# Side-chain swaps in a minibinder for a WOR-3 zinc-binding protein

The target is a zinc-binding protein from a candidate division WOR-3 bacterium.

Target sequence: MMKSKKVKMSEEEKVVPKPSHETIIFACFGGLSNTGLCTGLASIEAVKELGLKKAGIGCLPSVPINNPTIYEKVKIAKRVITVDGCPFECARKVCEAGGIKISRSLVLTRDISMKKQSLAQDLTGTPKPILQYVDPADVEKAKRLIVQAITEAEGD

Starting binder: SSMGLSPEMLKAYKEEMKIAEELFGMYAEKEVKKNPNSKKTKELLAAIDEFMSESYAAMEAMQ

Modelled complex:
Amino acid sequence: MMKSKKVKMSEEEKVVPKPSHETIIFACFGGLSNTGLCTGLASIEAVKELGLKKAGIGCLPSVPINNPTIYEKVKIAKRVITVDGCPFECARKVCEAGGIKISRSLVLTRDISMKKQSLAQDLTGTPKPILQYVDPADVEKAKRLIVQAITEAEGD
Amino acid sequence: SSMGLSPEMLKAYKEEMKIAEELFGMYAEKEVKKNPNSKKTKELLAAIDEFMSESYAAMEAMQ
């Protein structure tokens, strides 16, 4: 495998089938906070509920590196939503800077009143498994928010 | 770096990828145990694989 993205992901689209989703979800997935982790888990839960035809998850770092694959997915899609864990809105800002039109922009601390807790200050000793840093009730609220936003955006 | 990303951004993305692997790995394991062969479980695994594959490719491009 010689050339990275161009050879693997930039071969002619008609030669290698590409994922096709009606909505692309860009989650901030900030791994240093419960709210960031929640954006990732809730987005996967939304895809599980809606199915891959209706929703897929985009790799946010692919945007600033100008990866053709993520732009192809966005081009095929009908809409994009962003899901951010906190008011900094990393996912929204990255997508806007990359020229991606956003149908809905969600922020968990605002839209489900989630309290942000940083994982960077966790004490040593016996760290918890990472999944335990996120309350399942918050994941359920965030998932419903995402599914609702997607369903509403279908009426645009 | 070939993509013009700062060393700080590259380090942050690498750390995020390790966290994503752990989080999605644990989550997928739980879902497979509940419903090992359902269509929804297969779609979940496919979604995680797609995301992780794109993320690995992005990280490789940043190095």

All structures and binding effects described here are computed with a model, not measured.

## The binder helices opposite the target's F29 and I57

The first step is A47V, in the binder's second helix, where alanine only grazes the target's I44, V47 and L52. What A47V does to predicted binding is weaken it greatly. Valine presses against the target's V47, L52 and I57, and contacts shift as far away as the binder's first helix. Its branched side chain probably crowds a space that suits a methyl group. The starting binder remains the working design.

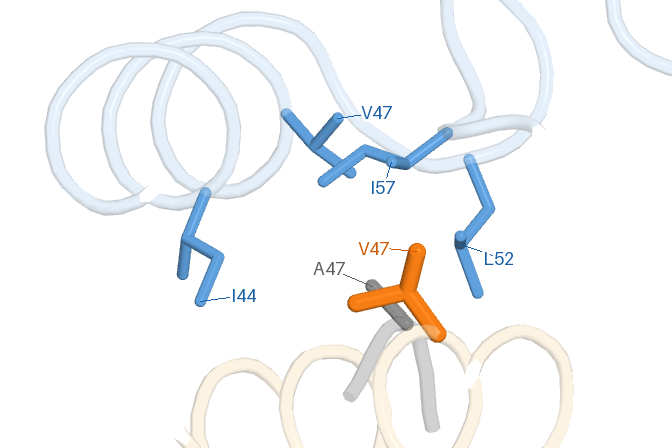
A47V beside the target's I44, V47, L52 and I57, with the old side chain gray, the new one orange and target residues blue. These views use one predicted model apiece and draw its polar contacts as dashes; the discussion ignores those that don't recur across predictions.

E16K reverses a charge in the first helix, where glutamate brushes the target's C28, F29 and G30. Under E16K, modelled binding is essentially unaffected. Lysine hydrogen-bonds to the backbone of C28, perhaps gaining little over bonding with water. The swap is not kept.

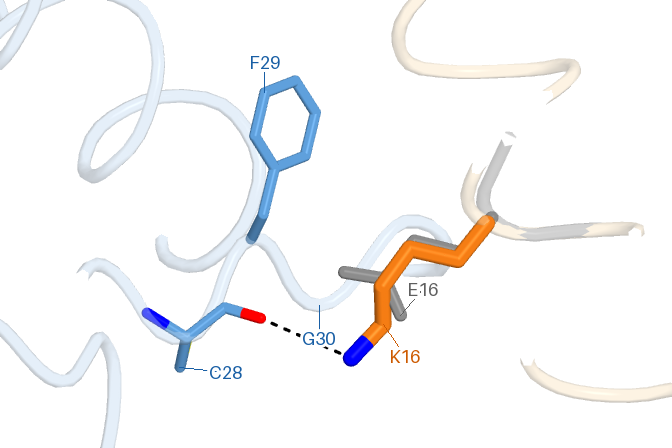
E16K with the target's C28, F29 and G30.

F51K replaces a second-helix ring that rests on the target's I57, G58 and C59. With F51K, the binder is predicted to hold the target more loosely. Of these partners lysine retains only I57, suggesting that a thin, charged chain cannot cover this surface as a flat ring does. Phenylalanine stays.

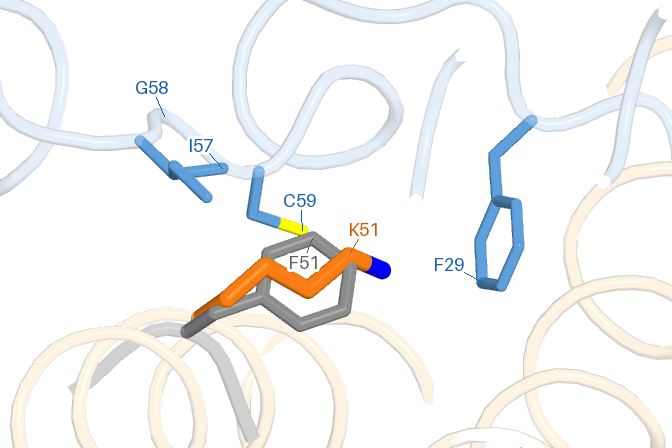
F51K with the target's F29, I57, G58 and C59.

## The target's E45 and K48, and the second helix's far end

E31Q removes a first-helix charge that forms a salt bridge with the target's K48 but also lies near its like-charged E45. The computed interaction is undisturbed by E31Q. Glutamine hydrogen-bonds to K48, so relief from repulsion may offset the lost salt bridge. The working design keeps glutamate.

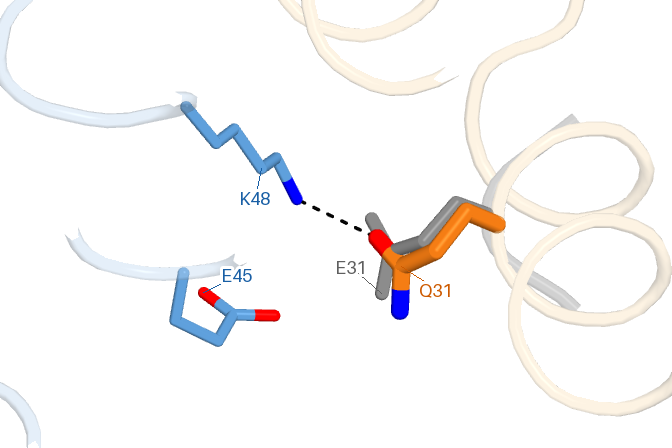
E31Q with the target's E45 and K48.

E31K puts a positive charge in place of that same glutamate, between the target's E45 and K48. Predicted binding after E31K is reduced. Lysine pairs with E45 but sits close to K48. Since glutamate and glutamine both interact favorably with K48, that residue seems the more important partner. The swap is dropped.

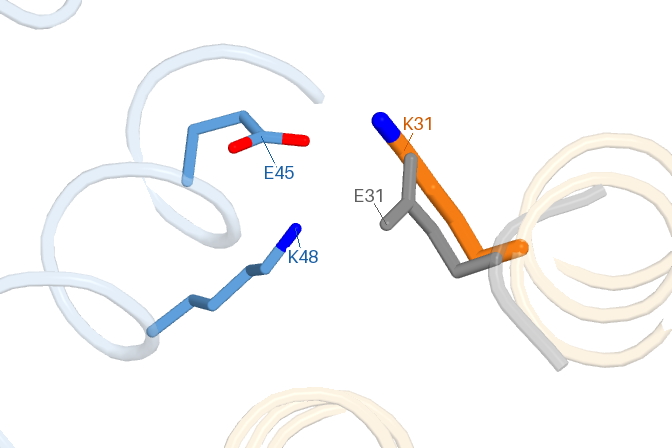
E31K with the target's E45 and K48.

A57Q lengthens a residue late in the second helix that has no lasting contact with the target. Incorporating A57Q is not expected to alter affinity. Glutamine just reaches the target's N67 and T69, apparently too lightly to matter, and is not adopted.

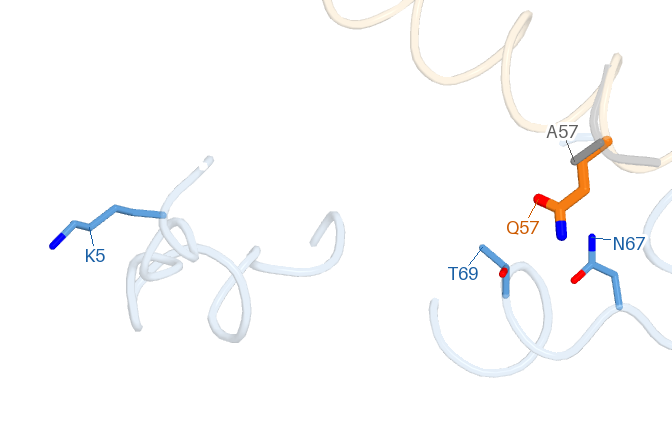
A57Q with the target's K5, N67 and T69.

Y27W enlarges a first-helix ring that lies against the target's L41, I44 and E45 and hydrogen-bonds to E45. What Y27W does to modelled binding is weaken it sharply. Tryptophan preserves the hydrogen bond and the contacts with L41 and I44, but the binder's E43, L44 and E50 lose packing against the target's L52, I44 and P19, respectively. The larger ring may nudge the second helix out of place. Tyrosine is retained.

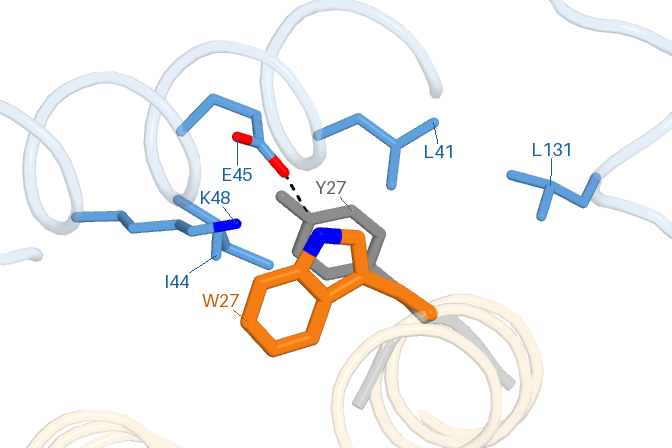
Y27W with the target's L41, I44, E45, K48 and L131.

## The nonpolar surface around the target's L52, I57 and L37

A46E changes a second-helix alanine that scarcely reaches the target's L52. Under A46E, predicted binding is better. Glutamate now lies against L52, and the binder's M17 meets the target's P61, while the binder's I19 leaves the target's I130. No salt bridge appears, so the gain may come from the side chain's carbon stem covering the leucine. This becomes the working design.

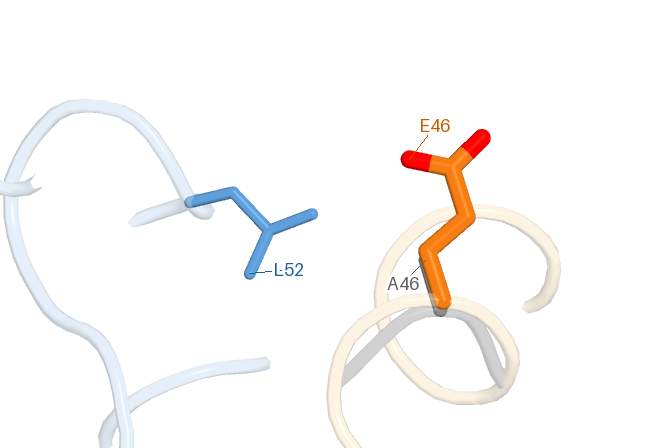
A46E with the target's L52.

F51N puts a small amide in place of the binder's ring, which in the working design touches the target's F29, I57, G58 and C59. With F51N, the binder is predicted to bind far more loosely. The model cannot place it reliably, so new contacts cannot be read. Together with F51K, this suggests a need for a broad nonpolar side chain. The swap is discarded.

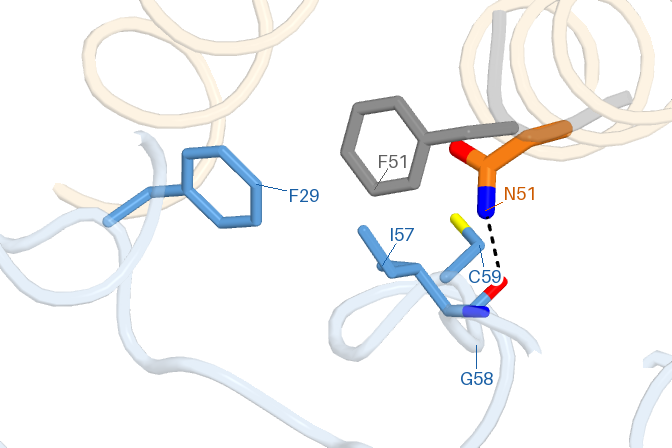
F51N with the target's F29, I57, G58 and C59.

L23W enlarges a first-helix leucine nestled among the target's L37, L41, I130 and L131. Due to L23W, the computed interaction is severely undermined. Here too the bound arrangement is uncertain. Tryptophan is plausibly too bulky for this hollow, despite its hydrophobic character. Leucine stays.

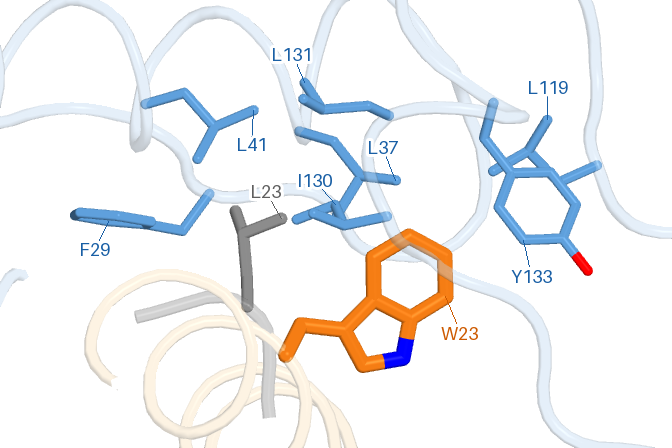
L23W with the target's F29, L37, L41, I130 and L131.

## The target's P129–L131 stretch and the interface edges

M26E replaces a first-helix methionine that leans on the target's P129 and L131. Predicted binding after M26E is improved. Glutamate touches P129, I130 and L131 and hydrogen-bonds to the backbone of the last two. The binder's L23 and F24 also gain contacts with the target's F29 and I57, respectively. The benefit could come from the new bonds or from easier seating of the helix without methionine. M26E joins A46E in the working design.

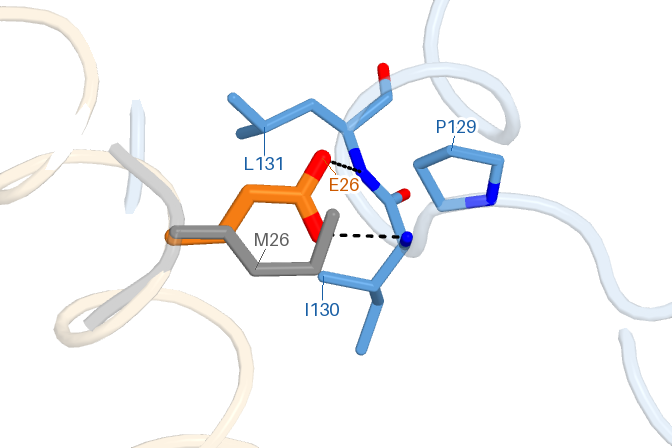
M26E with the target's P129, I130 and L131.

G25L adds a side chain at a first-helix glycine with no persistent target contact. Incorporating G25L is expected to leave affinity about the same. Leucine finds no regular partner either, probably because it points away from the interface, and is left out.

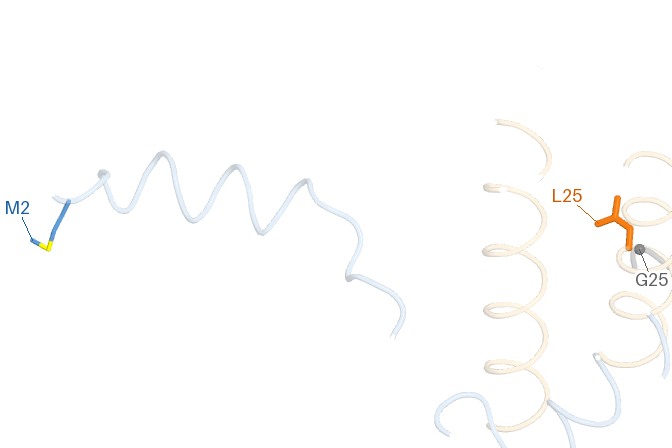
G25L with the target's M2.

S53A removes a hydroxyl from a second-helix serine that also stays clear of the target. What S53A does to predicted binding is leave it much as it is. Alanine is equally uninvolved, and its usual preference for helices brings no evident gain. Serine remains.

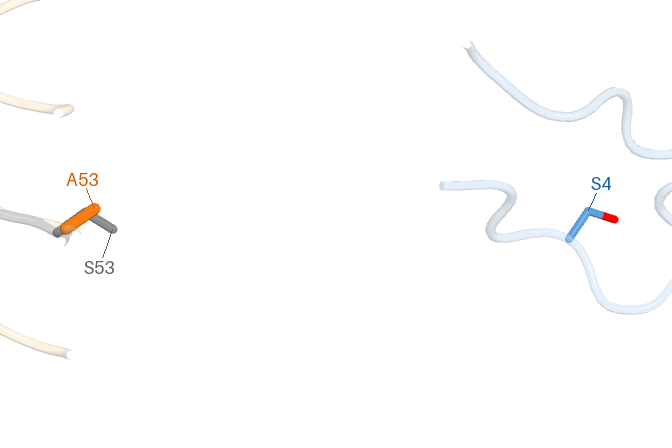
S53A with the target's S4.

E26A trims the binder's new glutamate, which touches the target's P129, I130 and L131 and bonds to the backbone there. Under E26A, modelled binding is largely unaffected. Alanine contacts only L131 and makes no such hydrogen bonds. The earlier gain may therefore owe more to removing methionine than to those bonds. The working design keeps E26.

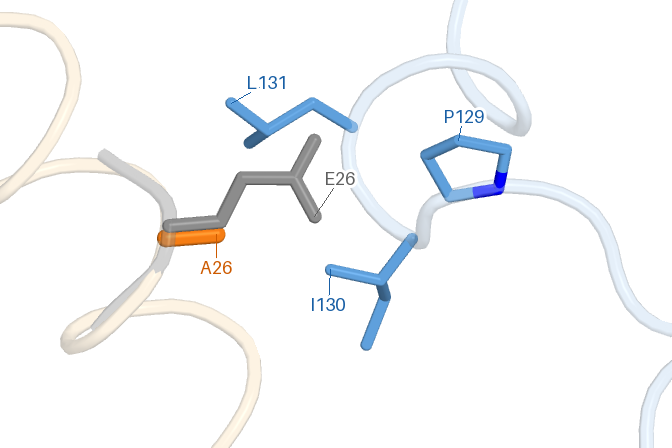
E26A with the target's P129, I130 and L131.

K30Y exchanges a first-helix lysine resting on the target's L131 for an aromatic residue. With K30Y, the binder is predicted to bind about as well as the working design. Tyrosine merely skims L131, suggesting that this contact contributes little. The swap is set aside.

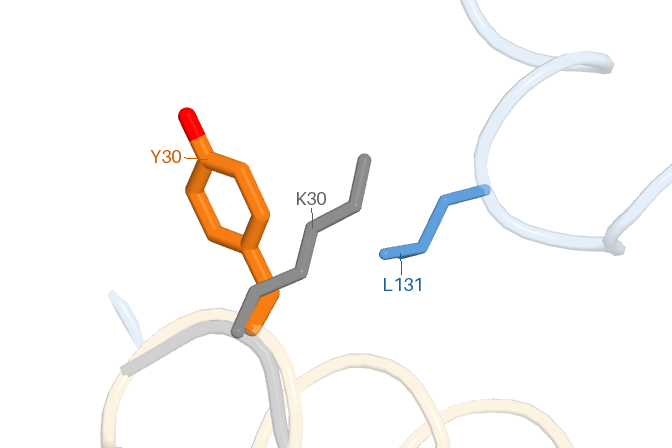
K30Y with the target's L131.

E46K reverses the charge of the binder glutamate lying against the target's L52. The computed interaction is undisturbed by E46K. Lysine covers L52 too, supporting the idea that reach matters here more than the sign of the charge. Glutamate is kept.

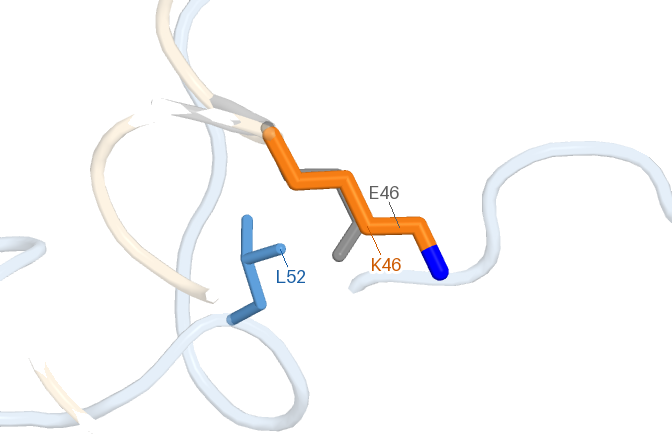
E46K with the target's L52.

M3S shortens a residue in the binder's N-terminal loop that lightly touches the target's P64. Predicted binding after M3S is about unchanged. Serine makes the same glancing contact, so methionine's length seems dispensable. The swap is not carried forward.

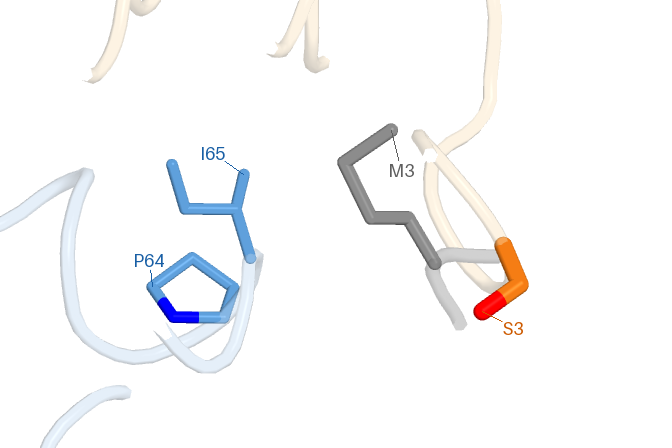
M3S with the target's P64 and I65.

## The whole interface

The best design carries A46E and M26E. Its predicted binding is far better than that of the starting binder, and its interface is modelled with confidence.

Final binder: SSMGLSPEMLKAYKEEMKIAEELFGEYAEKEVKKNPNSKKTKELLEAIDEFMSESYAAMEAMQ

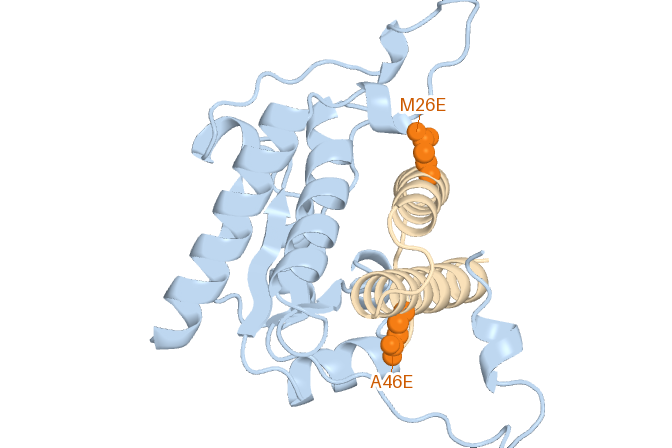
The final complex, with the target pale blue, the binder pale orange and side chains that differ from the start as orange spheres.

The predictions favor a closely fitted nonpolar core. On the binder, that means leucine at 23 against the target's L37, L41 and I130, tyrosine at 27 against its I44 and E45, and phenylalanine at 51 over its F29, I57, G58 and C59. Position 47 does best kept small. The binder's F24, E50 and E54 also make extensive modelled contacts, but none was swapped.

At the edges, the predictions favor a long side chain of either charge at binder position 46, glutamate or alanine at 26, and glutamate or glutamine at 31 to meet the target's K48. Binder positions 3, 16, 25, 30, 53 and 57 tolerate the swaps tried. The changes to avoid are extra bulk at 23, 27 or 47, a polar replacement for the ring at 51, and a positive charge at 31.